Mutating a minibinder against a Xanthomonadales STAS/SEC14 domain-containing protein

The target is a STAS/SEC14 domain-containing protein from Xanthomonadales.

Target sequence: MSAGEPAYRIDFRVEPACVVADVTGWIDGVEPVIDLFRRSAETLRTARRDKLLVLDQTRGVVPPEPEMRRLLAVLEGSGLGGVRIAWIDVRGTAVGRIEVAEILGRERGYDVSVFDNEQRARIWLNYGQA

Starting binder sequence: SSSFFSSLSSSSARRIARALRALARDIREILREDGNDDDAEDASYQFRIIIRGDKDEAKRALRKILSRLRKSPYVSFSIIFNLFFLFAFLFS

Folding the sequences together gives this model.
Amino acid sequence: MSAGEPAYRIDFRVEPACVVADVTGWIDGVEPVIDLFRRSAETLRTARRDKLLVLDQTRGVVPPEPEMRRLLAVLEGSGLGGVRIAWIDVRGTAVGRIEVAEILGRERGYDVSVFDNEQRARIWLNYGQA
Amino acid sequence: SSSFFSSLSSSSARRIARALRALARDIREILREDGNDDDAEDASYQFRIIIRGDKDEAKRALRKILSRLRKSPYVSFSIIFNLFFLFAFLFS
Repeated sequence: MSAGEPAYRIDFRVEPACVVADVTGWIDGVEPVIDLFRRSAETLRTARRDKLLVLDQTRGVVPPEPEMRRLLAVLEGSGLGGVRIAWIDVRGTAVGRIEVAEILGRERGYDVSVFDNEQRARIWLNYGQA
Repeated sequence: SSSFFSSLSSSSARRIARALRALARDIREILREDGNDDDAEDASYQFRIIIRGDKDEAKRALRKILSRLRKSPYVSFSIIFNLFFLFAFLFS
């Protein structure tokens, strides 16, 4: 795609209240997303945390339909149901609030909210209503 | 065939329609900024089909939206996430 895009990477850290996933670089395909879900679930289990904060500084292209189907199948087996997830669009480029994902994610049993402000995300993650 | 909203409460259906219109505005702006005004207008039209059409129409509309966005290398992950959960709801 674009020459010079930085490589996708995830840095995890464990905090008293949550696991933080600091995600940077270029997303090309769904394998990085699958990796994030799986490594996050493992890190949460090992650290005995049930709250995840994703600091998303990535960009990329919309996955093609076959990759969306693969991600759907993986998500259903991911072990993230019952984890509260705050997703921060660090670029903050538009309405970072993603109501479609919140509404439809909750219909599928996921407790996810999206923010463009880390302080508000952390408040919701620790103190917010379900 | 049934509409996209048939499995949701009426208050959730109103919320999702409003959310889909907001998502449509964001995507239109992305496509206009990339210089793809025709794609921006088509995407807006496809979102109206998602809101009002049956499930098969909504699936086809979403496929068209995804196809238009494949050309944009600057889609935020939050936009992808919204599209993913819409995809999951329509295709699961």

Every structure and every effect on binding described here is a computational prediction rather than a measurement.

In helix 4 of the starting binder, Phe84 rests against target Met68, Leu71, Leu72 and Leu75. Would the binder be expected to bind better or worse after Phe84Leu?

Prediction: Better. Leucine trades target Leu75 for Phe37 and keeps the other partners, while binder Pro73 and Phe77 gain backbone hydrogen bonds to target Gly60 and Thr58. A smaller hydrophobic side chain may let the helix settle more snugly. This becomes the best design so far, the basis for further mutations and comparisons.

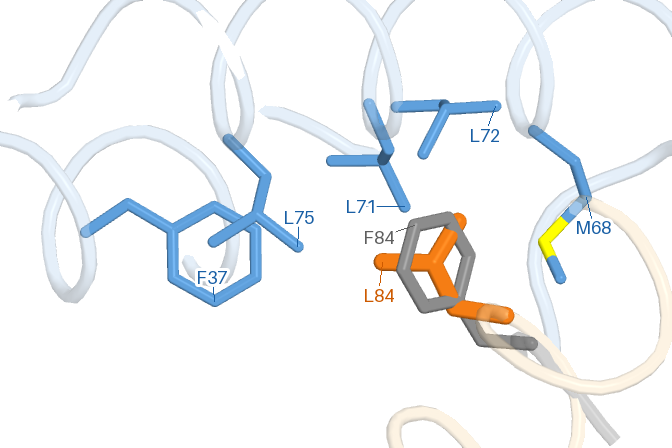
Phe84Leu, with the old side chain gray, the new one orange, and target residues including Phe37, Met68 and Leu75 blue. Each close-up shows one of several predicted models, with close polar atoms joined by dashes; the text goes by what most predictions agree on, which may be fewer bonds.

Binder Leu23 touches target Val100, Glu33 has no lasting partner, and Ser76 hydrogen-bonds to target Asp89. Binder Phe85 nestles among target Leu75, Ala101, Leu104, Gly105, Arg108 and Tyr110. Is the variant combining Leu23Asp, Glu33Tyr, Ser76Lys and Phe85Tyr predicted to be affinity-enhancing, affinity-reducing or neutral?

Prediction: Strongly affinity-reducing. The binder can no longer be placed reliably. A charge beside target Val100 or a hydroxyl in a largely hydrophobic pocket could be costly, but neither is tested alone.

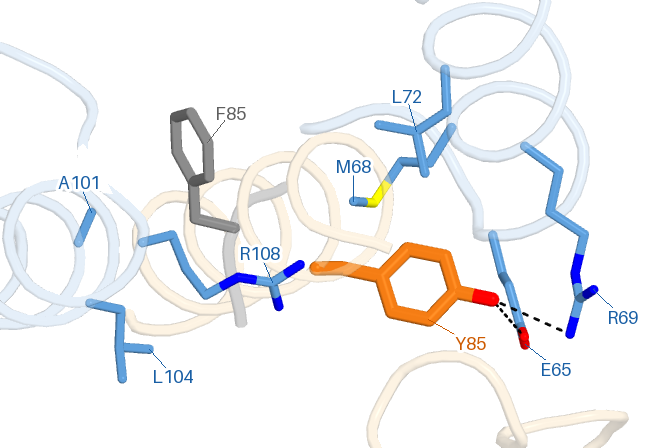
Phe85Tyr, with target Leu72, Ala101, Leu104 and Arg108.

In helix 1, binder Ala19 contacts target Glu99 and Val100, and Ala22 grazes target Arg97. Binder Ser72 brushes target Gly60 and Val61, as Ile79 does target Ala94. Do Ala19Gly, Ala22Leu, Ser72Tyr and Ile79Phe together reduce predicted affinity?

Prediction: Yes, affinity seems to fall sharply. No dependable complex emerges. Glycine may loosen the helix, and the larger side chains may crowd the rim of the interface.

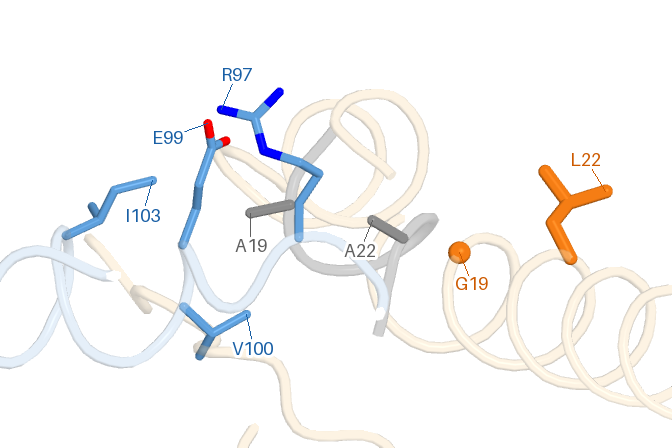
Ala19Gly and Ala22Leu overlaid on the earlier pose, with target Arg97, Glu99 and Val100.

Binder Glu33, in helix 1, makes no consistent contact with the target. Does Glu33Leu favour or disfavour modelled binding?

Prediction: It strongly disfavours it, leaving the binder's position uncertain. The contacts do not explain this. Glutamate may support the binder's own fold, so its loss could also have hurt the variant containing Glu33Tyr.

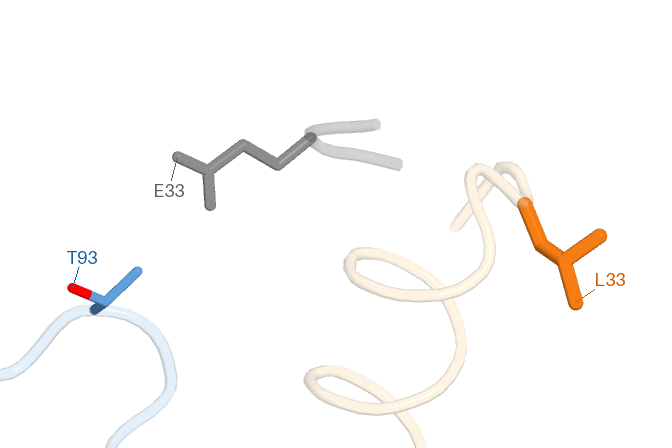
Glu33Leu overlaid on the earlier pose, with target Thr93.

Binder Tyr74, in the loop before helix 4, leans on target Arg59. Is Tyr74Gln bad news for predicted binding?

Prediction: No, it is neutral news. Gln74 gives up that packing and forms a hydrogen bond between its backbone and that of target Gly60. The ring appears dispensable, but the best design so far is unchanged.

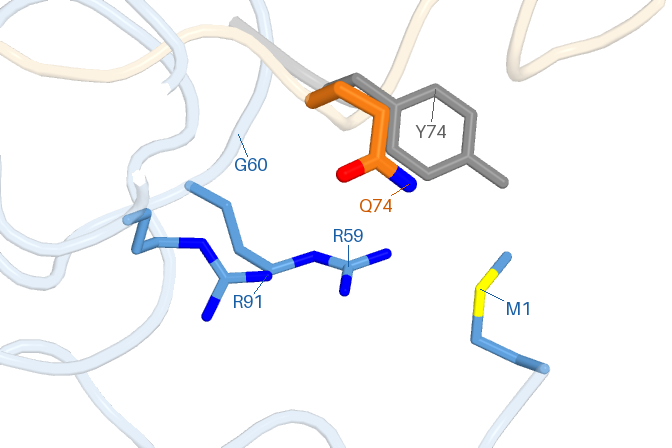
Tyr74Gln, with target Arg59, Gly60 and Arg91.

Binder Ile30 and Tyr45 lack regular target partners, Val75 pairs its backbone with target Gly60, and Phe85 fills the pocket around target Leu104. Should the modelled binder bind better or worse after Ile30Ala, Tyr45Lys, Val75Ile and Phe85Met?

Prediction: Worse, apparently. Ile75 keeps the backbone bond, but Met85 reaches only target Ala101 and Gly105. Losing the ring's broad packing may contribute, as may the mutations away from the interface.

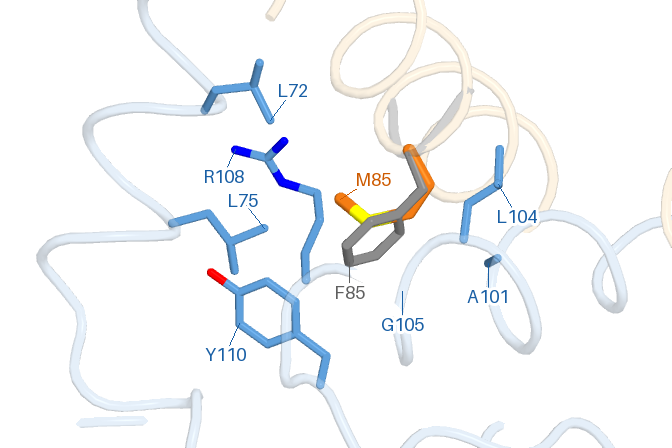
Phe85Met, with target Leu75, Ala101, Leu104 and Gly105.

Binder Asn82, in helix 4, touches target Ile98 and Val100 and hydrogen-bonds to the target backbone at Val100 and Ala101. Is Asn82Ala expected to enhance affinity, reduce it or be neutral?

Prediction: Neutral, and it is not kept. Alanine retains only target Val100, while binder Ser78 and Ile79 pick up target Arg97 and binder Ile16 loses some packing. The asparagine's hydrogen bonds seem either modest in value or replaceable.

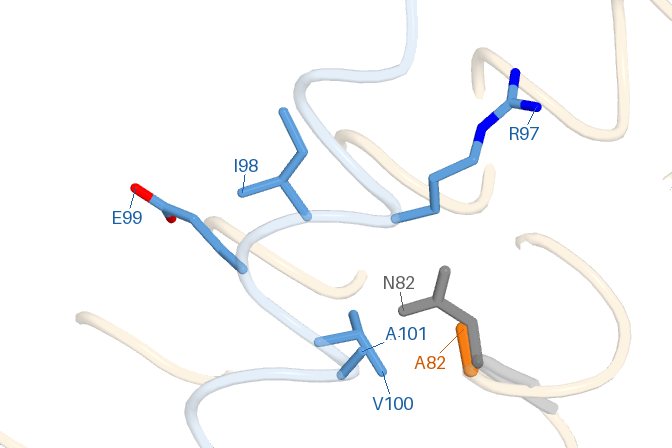
Asn82Ala, with target Arg97, Ile98, Val100 and Ala101.

Binder Ile80 lies against target Val62 and Pro63, and Phe87 against target Glu65, Met68 and Arg69. Binder Asn82 bonds to the target backbone, while Glu33 has no fixed partner. Do Glu33Arg, Ile80Glu, Asn82Ile and Phe87Asp reduce computed affinity?

Prediction: Yes, it seems to drop greatly, with no trustworthy bound arrangement. Carboxylates probably suit these packing sites poorly, especially near target Glu65, though replacing binder Glu33 might be damaging enough by itself.

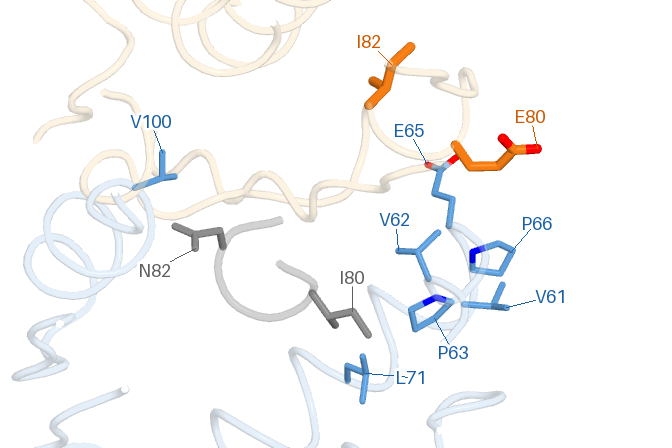
Ile80Glu and Asn82Ile overlaid on the earlier pose, with target Val62, Pro63 and Val100.

In helix 3, binder Arg63 forms a salt bridge with target Glu65, and Leu69 meets target Val62. In helix 4, Phe81 contacts target Phe37, Trp87, Ala101 and Val112, and Phe91 skims target Glu65 and Arg69. Do Arg63Lys, Leu69Phe, Phe81Glu and Phe91Trp favour or disfavour predicted binding?

Prediction: They disfavour it heavily, and the docking becomes unreliable. Phe81Glu is the likeliest cause, since burying a charge among nonpolar residues is expensive, but its effect is not isolated.

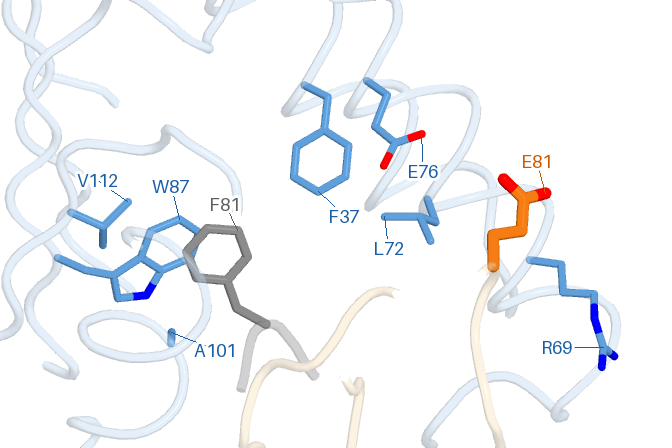
Phe81Glu overlaid on the earlier pose, with target Phe37, Trp87 and Val112.

Binder Phe77 sits among target Ile27, Val33, Leu36, Phe37, Thr58 and Trp87. Binder Asp26 touches target Ala94 and Val95, Ser78 hydrogen-bonds to target Asp56, and Phe85 occupies its pocket. Are Asp26Ala, Phe77Leu, Ser78Leu and Phe85Met bad news for modelled binding?

Prediction: Yes, binding suffers badly, and the new contacts cannot be read with confidence. Leucine cannot reproduce the hydroxyl bond of Ser78, which is one plausible cost among several.

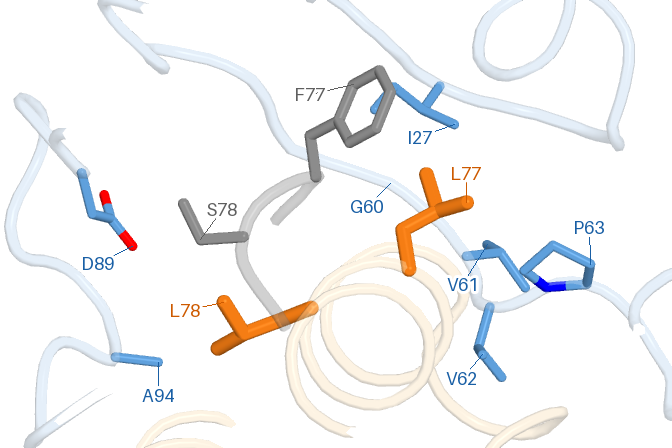
Phe77Leu and Ser78Leu overlaid on the earlier pose, with target Ile27, Val62 and Asp89.

Binder Asn82 offers its small amide to the backbone of target Val100 and Ala101. Would predicted binding be better or worse after Asn82Phe?

Prediction: Worse, apparently. The ring reaches target Arg97, Val100, Ala101 and Val114 but makes no hydrogen bonds. Helix 1 gains salt bridges, yet its Ile16 and Leu20 lose target Val100. Because alanine is tolerated here, bulk disturbing nearby packing is a likelier explanation than the missing bonds.

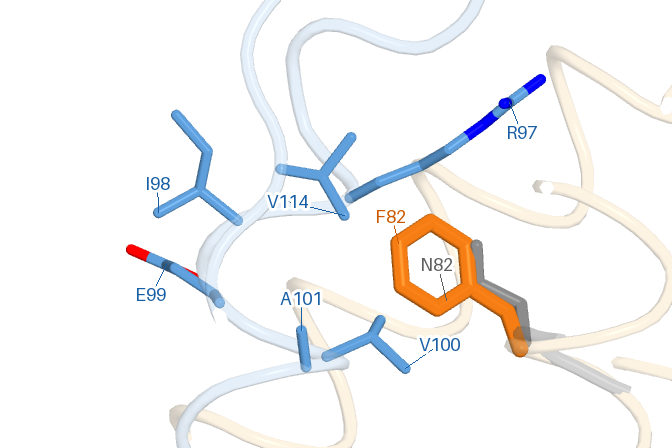
Asn82Phe, with target Arg97, Val100, Ala101 and Val114.

Binder Leu66 touches target Glu65, Val75 pairs with target Gly60, Phe77 fills the pocket by target Trp87, and Ile79 grazes target Ala94. Is the combination of Leu66Tyr, Val75Thr, Phe77Leu and Ile79Tyr predicted to be affinity-enhancing, affinity-reducing or neutral?

Prediction: Affinity-reducing. Tyr66, Thr75 and Tyr79 all add hydrogen bonds to the target backbone, and Leu77 stays in the pocket. However, binder Leu23 and Asp26 lose their packing against target Val100 and Val95. The new bonds may not repay that loss and the cost of taking hydroxyls out of water.

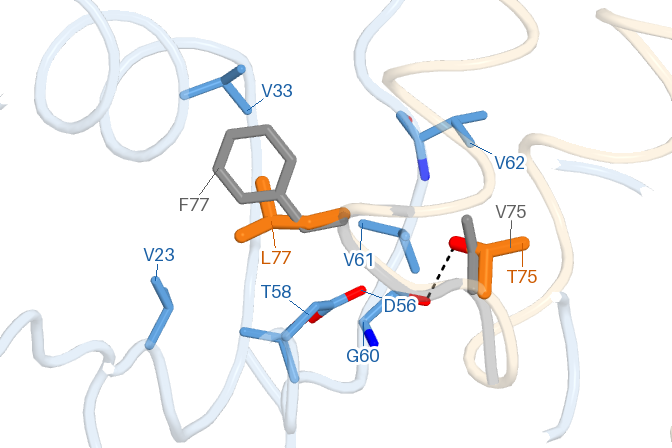
Phe77Leu and Val75Thr, with target Val23, Thr58, Gly60 and Val62.

Binder Pro73 contacts target Trp26 and Gly60, while Leu66, Asn82 and Phe85 lie by target Glu65, Val100 and Leu104, respectively. Do Leu66Met, Pro73Phe, Asn82Gln and Phe85Met reduce expected affinity?

Prediction: No, affinity seems steady, and the variant is not adopted. Met66 adds target Met68 and Phe73 adds target Val61, whereas Gln82 touches only target Ala101, and Met85 only target Leu104 and Gly105. Gains may offset losses, making methionine at 85 tolerable in this company.

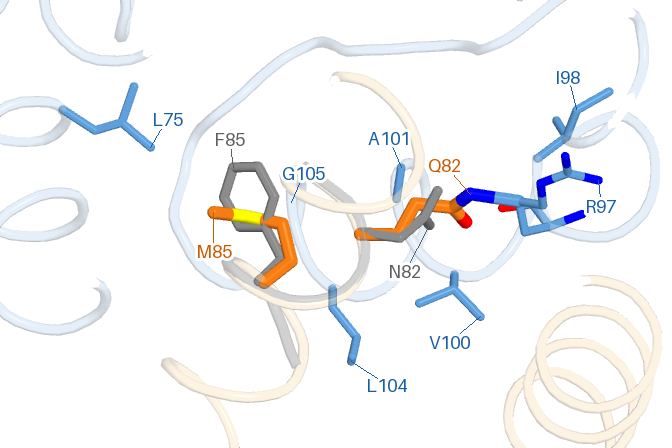
Phe85Met and Asn82Gln, with target Ala101, Leu104 and Gly105.

Binder Ser76 bonds to target Asp89 and Asn82 to the target backbone, while Phe81 and Phe85 both contact target Ala101 from largely hydrophobic pockets. Do Ser76Asp, Phe81Ile, Asn82Met and Phe85Arg favour or disfavour computed binding?

Prediction: They strongly disfavour it, and no convincing complex forms. Asp76 may repel target Asp89, and Arg85 would bring positive charge near target Arg108, though neither effect is separated out.

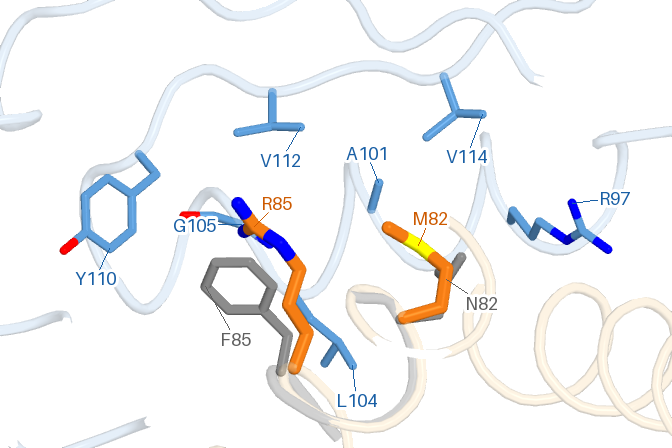
Phe85Arg and Asn82Met, with target Arg97, Ala101, Leu104 and Tyr110.

Along helix 4, binder Asn82 meets target Val100, Leu84 and Phe85 fill their pockets, and Ala88 touches target Leu72 and Arg108. Are Asn82Trp, Leu84Met, Phe85Ile and Ala88Trp bad news for predicted binding?

Prediction: Yes, binding suffers greatly. Met84 keeps the same partners and Trp88 adds target Glu76 and Tyr110, but Ile85 retains only target Leu104. Trp82 reaches target Val114, and binder Leu20 loses target Val100, echoing Asn82Phe. Crowding at 82 and an underfilled pocket at 85 probably both contribute.

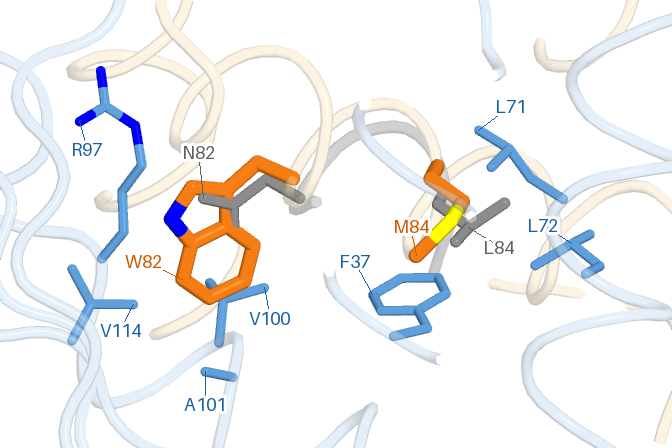
Asn82Trp and Leu84Met, with target Phe37, Leu71, Arg97 and Val114.

Binder Ile16 contacts target Val100, Ile103 and Leu104, and Tyr74 leans on target Arg59. Binder Phe77 and Phe81 both press against target Phe37 and Trp87. Would modelled binding be better or worse after Ile16Leu, Tyr74Gln, Phe77Leu and Phe81Met?

Prediction: Better. Gln74 hydrogen-bonds to target Arg59, Gly60 and Arg91, and Leu77 exchanges target Phe37 for Val23. Met81 keeps target Phe37 and Trp87, and Leu16 keeps target Ile103 and Leu104. Slimmer hydrophobic side chains may seat the helix and loop more comfortably. No single mutation earns the credit, and Tyr74Gln alone is neutral. All four join Phe84Leu in the best design so far.

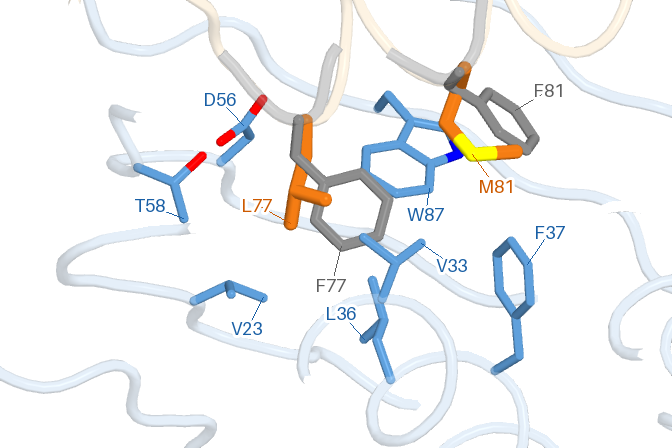
Phe77Leu and Phe81Met, with target Val23, Val33, Phe37 and Trp87.

In this updated binder, Ala88 still touches target Leu72 and Arg108. Is Ala88Phe expected to be affinity-enhancing, affinity-reducing or neutral?

Prediction: Neutral, so alanine stays. The ring adds target Glu76, and binder Phe87 gains target Leu72. There seems to be room here, but a ring may earn little against partly charged surroundings.

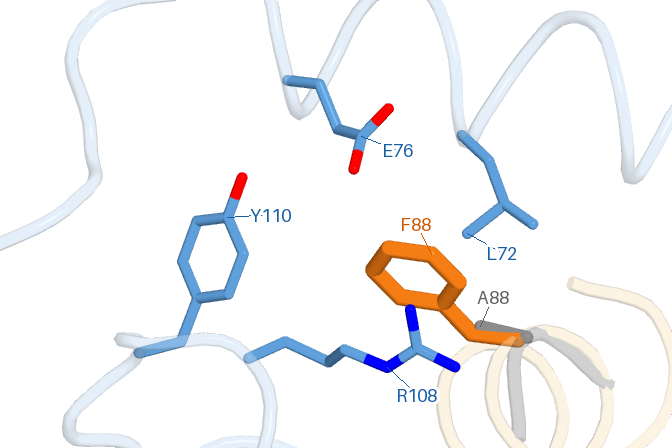
Ala88Phe, with target Leu72, Glu76, Arg108 and Tyr110.

Binder Ile30 has no persistent partner, Leu66 brushes target Val62 and Met68, Met81 contacts target Phe37 and Trp87, and Asn82 bonds to the backbone of target Ala101. Do Ile30Asp, Leu66Tyr, Met81Ile and Asn82Leu reduce predicted affinity?

Prediction: Yes, affinity seems to decrease. Tyr66 settles against target Glu65 and Met68, and Ile81 keeps its aromatic partners. Leu82 gains target Arg97 but lacks the hydrogen bond, and binder Asp26 loses its bond to target Val95. A poorer fit around this target loop may be responsible, though the mutations cannot be disentangled.

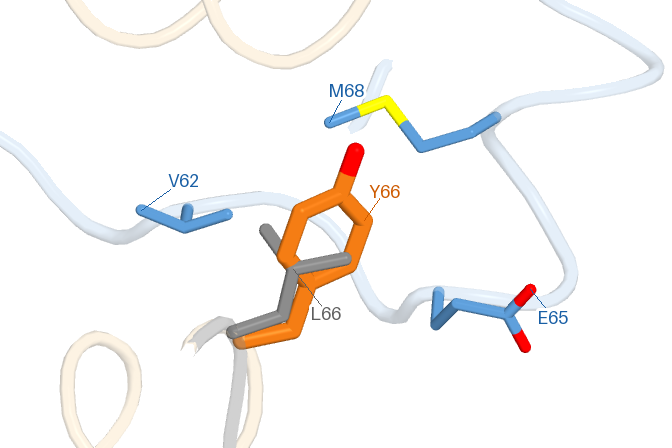
Leu66Tyr, with target Val62, Glu65 and Met68.

The best design overall carries Ile16Leu, Tyr74Gln, Phe77Leu, Phe81Met and Phe84Leu. It is predicted to bind far better than the starting binder, with a confidently modelled interface.

Final binder sequence: SSSFFSSLSSSSARRLARALRALARDIREILREDGNDDDAEDASYQFRIIIRGDKDEAKRALRKILSRLRKSPQVSLSIIMNLLFLFAFLFS

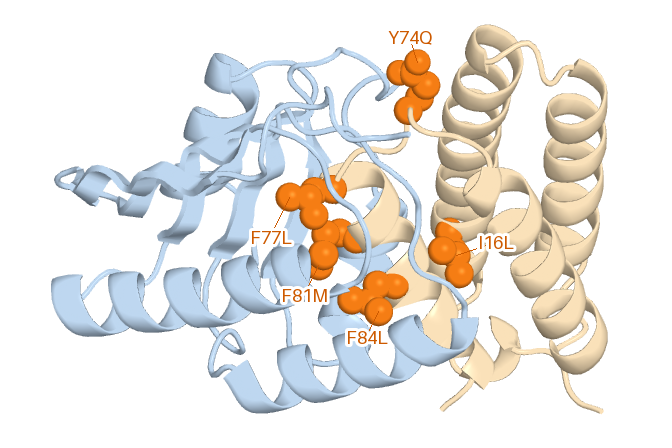
The final complex, with the target pale blue, the binder pale orange and the side chains that differ from the start as orange spheres.

For this target, the predictions favour a hydrophobic face on binder helix 4. Leu77, Met81 and Leu84 supply nonaromatic side chains around target Phe37 and Trp87, although only Leu84 is supported by a mutation made alone. Phenylalanine at binder position 85 fills its pocket more fully than methionine or isoleucine, and binder Ile80 and Phe87 extend the face. Asparagine or alanine suits position 82, and alanine suffices at 88.

Around that core, the favoured binder places Leu16, Ala19, Leu20 and Leu23 against the target helix bearing Val100, Ile103 and Leu104. Its loop pairs with the backbone of target Gly60, while binder Gln74, Ser78 and Arg63 provide polar partners for target Arg59, Asp56 and Glu65, respectively. The predictions argue against a large ring at binder position 82 and against replacing binder Glu33, despite its lack of steady contacts. Less directly, from combined mutations, they discourage charges on the hydrophobic face. Added contacts alone do not guarantee better predicted binding.